# Changing a nanobody against a phage head closure protein

The target was a phage head closure protein from Bacillota, or possibly one domain of it. Its binding site spanned strands, loops and short helical stretches, presenting exposed backbone among charged and nonpolar side chains.

Target sequence: MTTSLDDVIKLLKLQKSKNEIGDTVEIPIPREVFAKKKSIRQSEFYQSQSSGLKPEIAFDIWEMDYENETQLEYENKTFKIIRTYSRNDEMLELICEGMSVNG

Starting nanobody: QVQLVESGGGLVQAGDSLTLSCAASGRTRIVLIFGWFRQHPGKEREFVASIIWSDGDTYYADSVKGRFTISRDDVKNMVYLQMNSLKPEDTAVYYCAANRSLFGGDSDSEYDYWGQGTQVTVSS

Predicted complex (target, then binder):
């Protein structure tokens, strides 16, 4: 309940647009929120391996700051949010998998 | 902590259209994917359609592509299934479901929250 959120992440809302040749592309719209960086729990590691996923990092955030985003940026790296957990009435844990270099 | 309530089922004739609705309430911020599943009598539940809540991307089972459309209203926290060109083989109990993971959108074992279902019966 009194966990200190001493870091910042950018939650990315993906907005559909067209590139110069008419292909649909997604434009990330960032929003900064406070976060606490965490290691991946052993139980999450085992469950994710059965699904072929490779969770890399987790973040605790205030639930009120989360708007169902599927990507976030931290230290200039883009992560996919692959699962959410309720930590308590006020906080969520976001389980994240690394992505290709953000262009 | 997420409640789902389906509505809109009923008895229709082959070729008819029908729209199912799913009202979501509670801690809906944790949901990444909403889905529709159906269960034919004596069969296992099967995937129908899913939608990624944040961007609206949709996925469909082959048996319903081109006939069914999943959509959402993020203001009302509603998920819809528009069913066109209904066939007797579409007869089933239809379930709305919510998934906290961005994977397994076509797998019922990955969905954490389920509605009670609504019956759709298509007569020939």
């Amino acid at each position: 309940m009194t966990t200190s959120l001493d870091d910042v992440i950018k939650l990315l809302k993906l907005q559909k647009s067209k590139n110069e040749i008419g292909d649909t592309v997604e434009i990330p719209i960032p929003r900064e929120v406070f976060a606490k960086k965490k290691s991946i729990r052993q139980s999450e590691f085992y469950q994710s391996q059965s699904s072929g996923l490779k969770p890399e990092i987790a973040f605790d955030i205030w639930e009120m700051d989360y708007e169902n985003e599927t990507q976030l940026e931290y230290e200039n790296k883009t992560f996919k949010i692959i699962r959410t957990y309720s930590r308590n009435d006020e906080m969520l844990e976001l389980i994240c998998e690394g992505m290709s270099v953000n262009g | 902590q997420v409640q789902l309530v389906e509505s809109g089922g009923g008895l229709v004739q082959a070729g008819d259209s029908l729209t199912l609705s799913c009202a979501a309430s509670g801690r809906t911020r944790i949901v990444l994917i909403f889905g529709w599943f159906r269960q034919h009598p004596g069969k296992e539940r099967e995937f129908v359609a899913s939608i990624i809540w944040s961007d609206g991307d949709t996925y469909y089972a082959d048996s319903v592509k081109g006939r069914f459309t999943i959509s959402r209203d993020d203001v009302k926290n509603m998920v819809y299934l528009q069913m066109n060109s209904l066939k007797p083989e579409d007869t089933a109990v239809y379930y709305c479901a919510a998934n906290r993971s961005l994977f397994g959108g076509d797998s019922d074992s990955e969905y954490d929250y389920w509605g009670q279902g609504t019956q759709v019966t298509v007569s020939s």

All structures and binding outcomes described here were computed, and none was measured. Numbering runs sequentially along each chain and does not follow an antibody scheme.

The starting nanobody used all three of its binding loops. CDR1 lay near target Glu63, Asn68 and Thr84, CDR2 reached target Lys16, and CDR3 ran beside the target strand bearing Ile82 and Arg83. Each round altered the best design so far, called the working design.

## Round 1: Leu102Gln

Carrying Leu102Gln, the nanobody was predicted to bind worse than the starting design. In CDR3, Leu102 had rested against target Thr70, Lys80 and Ile82, pairing its backbone with that of Ile82. The variant could not be placed reliably, but a polar amide plausibly suited this patch less well. Leucine stayed.

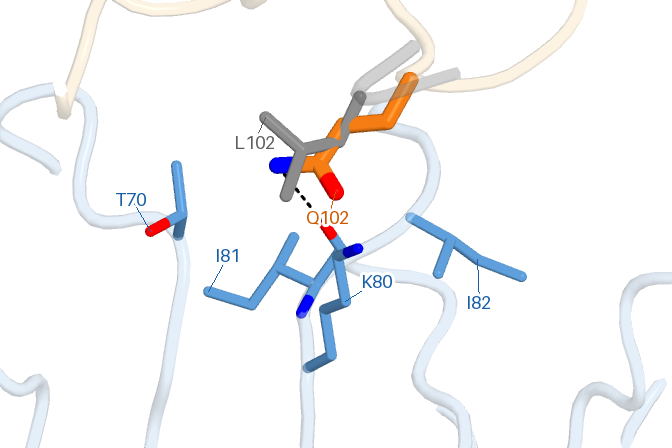
Leu102Gln, with the old side chain in gray, the new one in orange, and target Thr70, Lys80, Ile81 and Ile82 in blue. These views use one predicted model apiece and draw its polar contacts as dashes; the discussion ignores those that don't recur across predictions.

## Round 2: Asp57Thr

With Asp57Thr, modelled binding deteriorated relative to the working design. Asp57 in CDR2 had formed a salt bridge with target Lys16 while lying near the like charge of target Glu26. No dependable pose emerged, though the result suggested that the attraction was worth more than relief from the repulsion. Aspartate was retained.

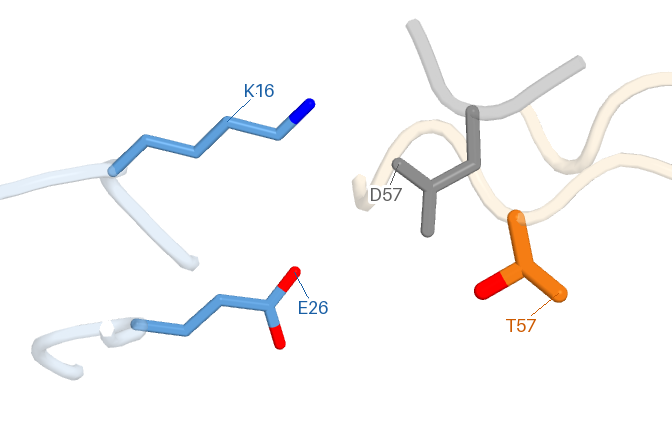
Asp57Thr beside target Lys16 and Glu26.

## Round 3: Ser101Ala and Phe103Tyr

Given Ser101Ala and Phe103Tyr, the variant was expected to surpass the working design in binding. CDR3 position 101 exchanged a hydrogen bond to target Arg83 for packing against it. The ring at 103 kept target Leu53 but shifted from Ser51 and Arg83 to Ile82. Elsewhere, binder Gln1 gained a hydrogen bond to target Ser86, and binder Arg27 met target Asp89. Both changes were carried forward, with neither separately credited.

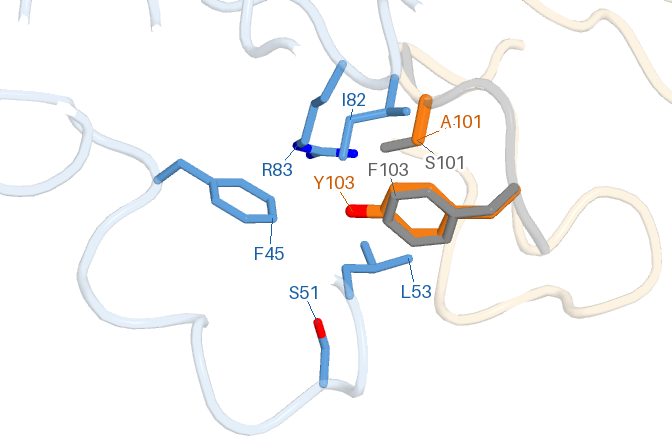
Ser101Ala and Phe103Tyr with target Phe45, Ser51, Leu53, Ile82 and Arg83.

## Round 4: Arg27Tyr and Arg100Leu

The nanobody bearing Arg27Tyr and Arg100Leu greatly underperformed the working design in the predictions. Arg27 in CDR1 had made a salt bridge to target Glu63 and hydrogen bonds to target Ser86 and the Asn88 backbone. Arg100 in CDR3 had paired backbones with target Thr84. Losing the Arg27 network was a plausible cause, but the changes came together and the pose was uncertain. Both were discarded.

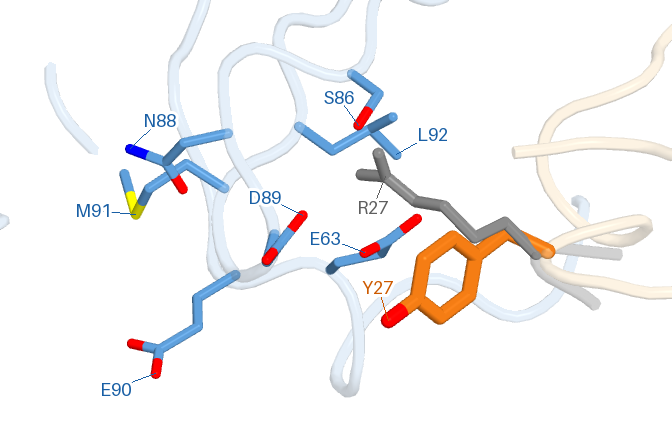
Arg27Tyr near target Glu63, Ser86, Asn88 and Asp89.

## Round 5: Leu32Trp and Trp53Leu

The computed outcome of Leu32Trp and Trp53Leu was a large loss of binding. Leu32 in CDR1 had nestled against target Tyr66, Asn68 and Thr84, while Trp53 in CDR2 leaned on that same asparagine. The swap may have crowded one position or left a gap at the other, but there was no trustworthy complex to check. Neither change was kept.

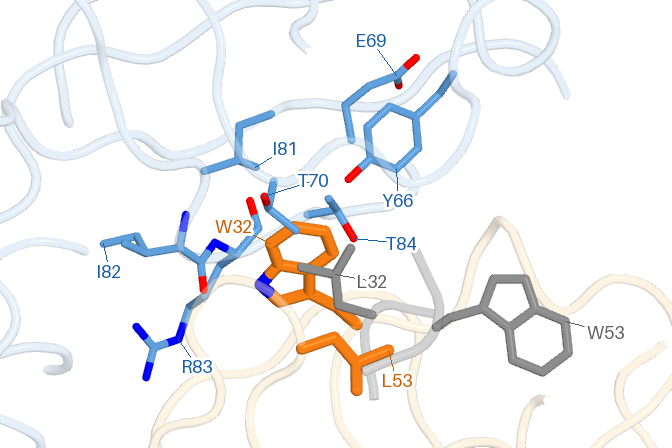
Leu32Trp and Trp53Leu with target Tyr66, Glu69, Thr70 and Ile81 through Thr84.

## Round 6: Leu32Ile and Ile52Leu

Carrying Leu32Ile and Ile52Leu, the nanobody was predicted to bind far worse than the working design. Binder Leu32 lay within the interface, whereas Ile52 in CDR2 only grazed target Thr70. Both changes preserved size and nonpolar character, so branching apparently mattered at one or both positions. The variant's contacts remained unresolved, and the pair was dropped.

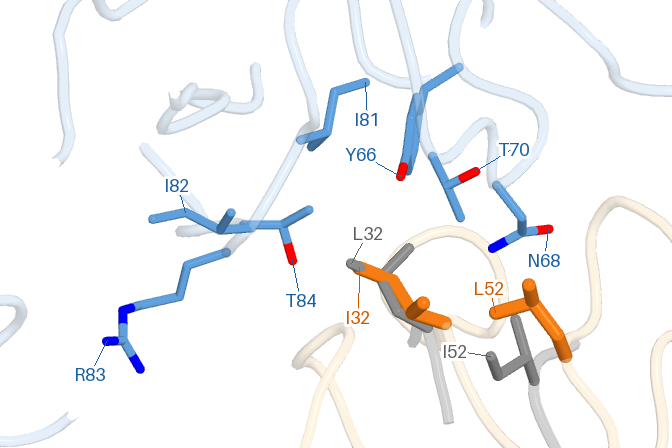
Leu32Ile and Ile52Leu near target Tyr66, Asn68, Thr70 and Thr84.

## Round 7: Arg100Gln

With Arg100Gln, modelled binding improved over the working design. The arginine had held a positive charge near target Arg83. Neutral glutamine removed that likely repulsion, kept the backbone pairing with target Thr84 and added a side-chain hydrogen bond to the same backbone. Target Arg83 also gained a hydrogen bond with binder Tyr103 and a salt bridge with binder Glu110. Although binder Thr28 lost its bond to target Asn68, and binder Leu32 its contacts with target Tyr66 and Asn68, the change was adopted.

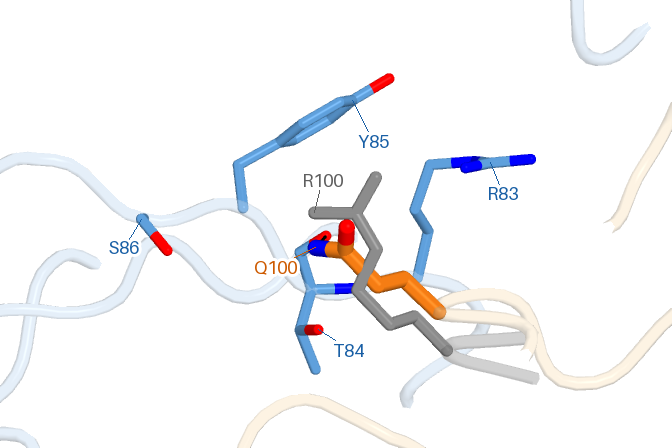
Arg100Gln alongside target Arg83, Thr84, Tyr85 and Ser86.

## Round 8: Gln100Ser

Given Gln100Ser, the variant was expected to fall short of the working design. Backbone pairing with target Thr84 survived, but the side-chain hydrogen bond disappeared, as did the contact between binder Arg27 and target Asp89. Serine was probably too short, suggesting that reach mattered as well as neutrality. Glutamine remained.

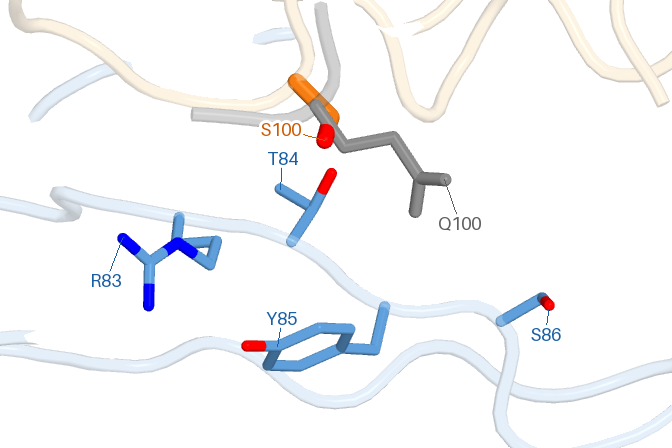
Gln100Ser beside the target stretch from Arg83 to Ser86.

## Round 9: Tyr103Phe

The predicted outcome of Tyr103Phe was essentially unchanged binding. Both rings touched target Ser51, Leu53 and Ile82. Lacking the hydroxyl, phenylalanine lay against target Arg83 instead of hydrogen bonding to it, and binder Glu110 lost its salt bridge there. The ring seemed to supply most of the benefit. The working design kept tyrosine.

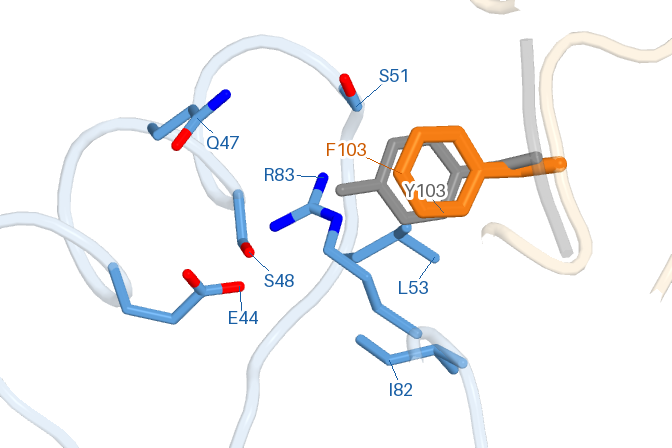
Tyr103Phe among target residues including Ser51, Leu53, Ile82 and Arg83.

## Round 10: Arg27Val and Trp53Asn

The nanobody bearing Arg27Val and Trp53Asn was computed to underperform the working design by a wide margin. Valine could not reproduce arginine's polar links to target Glu63, Ser86 and Asn88, and asparagine offered target Asn68 much less surface than tryptophan. Either loss could have contributed, and no convincing arrangement was found. Both changes were set aside.

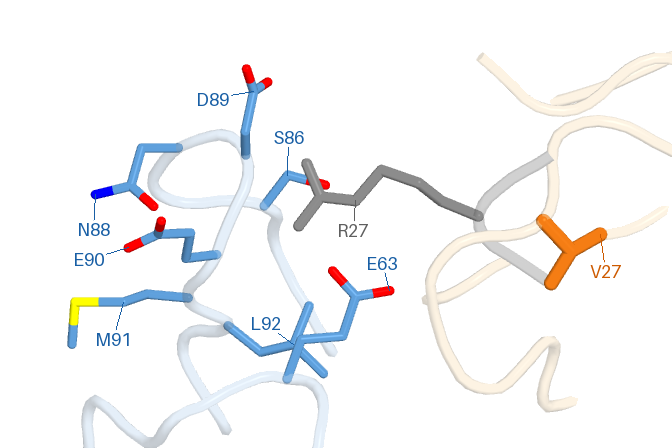
Arg27Val, laid onto the earlier design's pose, with target Glu63, Ser86, Asn88 and Asp89.

## Round 11: Asp55Glu

Carrying Asp55Glu, the nanobody was predicted to bind better than the working design. Asp55 in CDR2 had made no consistent contact. Glutamate, with the same charge and an extra methylene, reached target Leu14 and Thr70 and hydrogen bonded to the latter, so length was the likely advantage. Binder Thr28 regained its backbone bond to target Asn68, although binder Asp57 again approached target Glu26 and binder Glu110 lost its salt bridge. The change joined the working design.

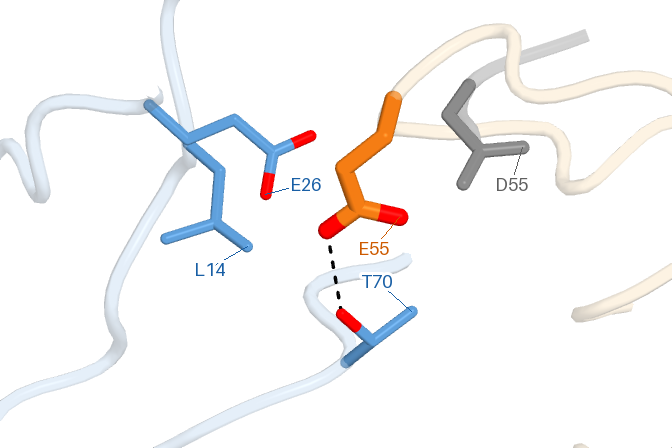
Asp55Glu with target Leu14, Glu26 and Thr70.

## Round 12: Tyr103Phe

When Tyr103Phe was repeated with Glu55 present, modelled binding held roughly steady. Packing again replaced the hydrogen bond to target Arg83 while the ring's other contacts persisted, supporting the view that the hydroxyl was dispensable. Tyrosine stayed.

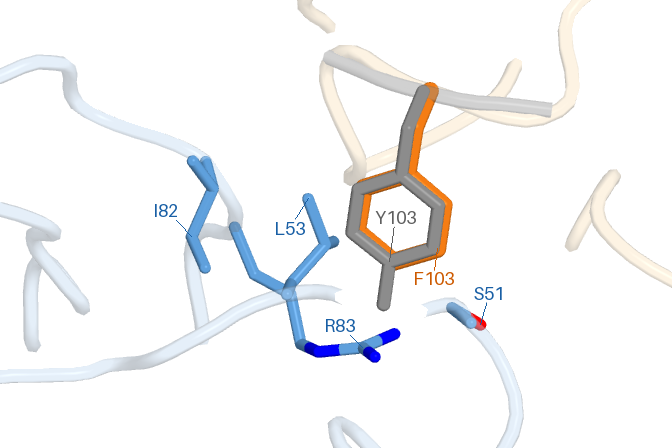
Tyr103Phe beside target Ser51, Leu53, Ile82 and Arg83.

## Round 13: Arg29Leu

Given Arg29Leu, the variant was expected to fall far short of the working design. Arg29 in CDR1 had stretched across target Glu63 and Met64 and hydrogen bonded to the target's Tyr66 backbone. Leucine touched target Glu67 instead, retaining only the backbone bond to target Asn68. Binder Thr28 and Trp53 lost contacts with Asn68, and binder Glu55 with target Leu14, suggesting a wider loosening. Arginine was kept.

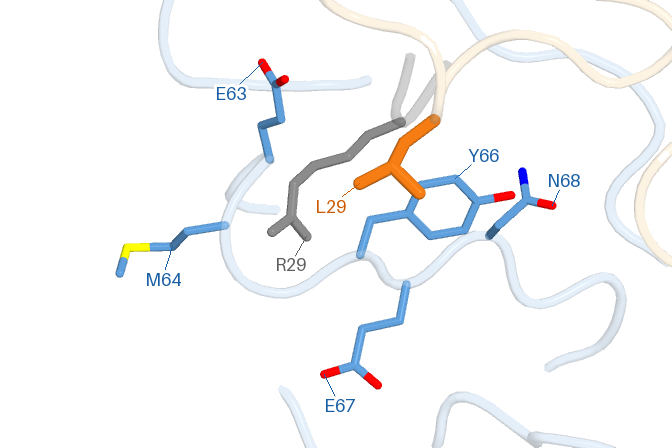
Arg29Leu with target Glu63, Met64, Tyr66, Glu67 and Asn68.

## Round 14: Val31Ser

The nanobody bearing Val31Ser underperformed the working design in predicted binding. Both residues made the same backbone hydrogen bond to target Asn68, so the contacts did not explain the loss. Valine, which may have helped shape CDR1, was retained.

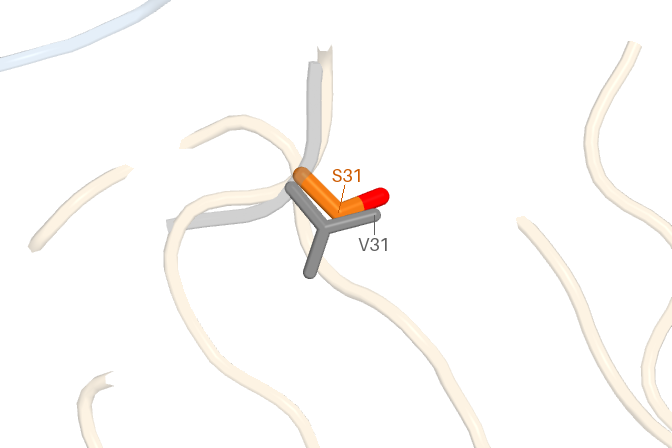
Val31Ser, with no target residue near enough to be drawn.

## Round 15: Leu102Thr

The computed outcome of Leu102Thr was a large loss of binding. Threonine preserved backbone pairing and side-chain contact with target Ile82 but no longer reached target Thr70 or Lys80. Together with the glutamine result, this suggested a need for both length and nonpolar surface. Leucine remained.

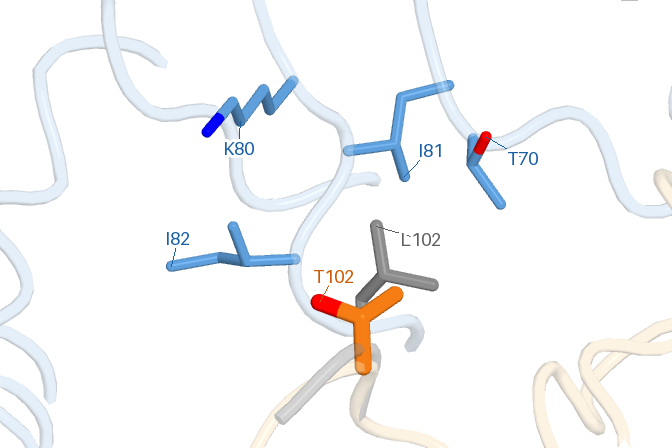
Leu102Thr near target Thr70, Lys80, Ile81 and Ile82.

## Round 16: Arg29Thr and Ser54Phe

Carrying Arg29Thr and Ser54Phe, the nanobody was predicted to bind far worse than the working design. Its placement was unreliable. Losing binder Arg29 had already been costly alone, but phenylalanine might also have crowded CDR2, where Ser54 had merely brushed target Lys13, Asn68 and Glu69. Neither change was adopted.

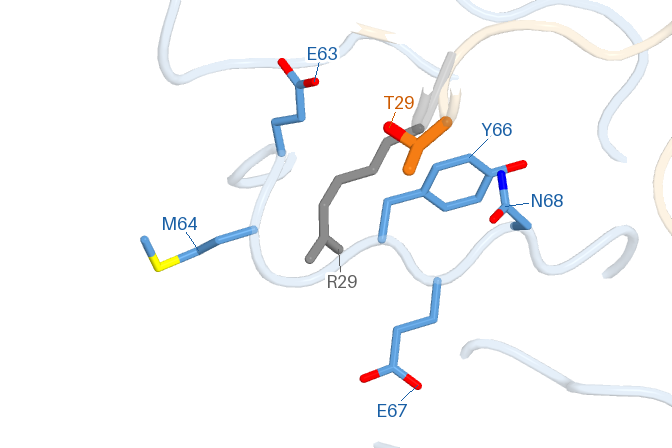
Arg29Thr beside target Glu63, Met64, Tyr66, Glu67 and Asn68.

## The resulting design and the target's preferences

The best design came from round 11 and carried Asp55Glu, Arg100Gln, Ser101Ala and Phe103Tyr. It was predicted to bind far better than the start, with a confidently modelled interface.

Final nanobody: QVQLVESGGGLVQAGDSLTLSCAASGRTRIVLIFGWFRQHPGKEREFVASIIWSEGDTYYADSVKGRFTISRDDVKNMVYLQMNSLKPEDTAVYYCAANQALYGGDSDSEYDYWGQGTQVTVSS

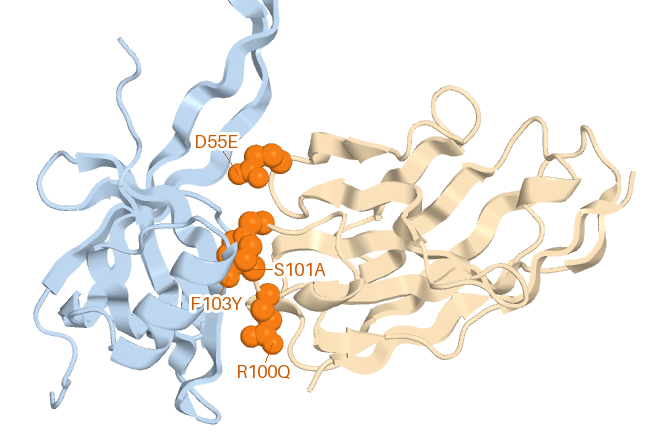
The whole final complex, with the target in pale blue, the nanobody in pale orange and the changed side chains as orange spheres.

The predictions favored a binder whose backbone hydrogen bonded to target Asn68, Ile82 and Thr84, supported by closely fitted side chains. In CDR3, that meant neutral, far-reaching Gln100 beside target Arg83, nonpolar Leu102, and either tyrosine or phenylalanine at 103. In CDR2, they favored Glu55, long enough to meet target Leu14 and Thr70, and acidic Asp57 opposite target Lys16. In CDR1, they favored Val31 and the long hydrogen bond donor Arg29. Binder Arg27, Leu32, Trp53 and Ala101 also carried contacts, though they were tested only in paired changes.

The predictions argued against positive charge or a short side chain at binder position 100, polar replacements at 31 and 102, and giving up Arg29 or Asp57. Preserving backbone hydrogen bonds was not enough when the side chain no longer suited its surroundings.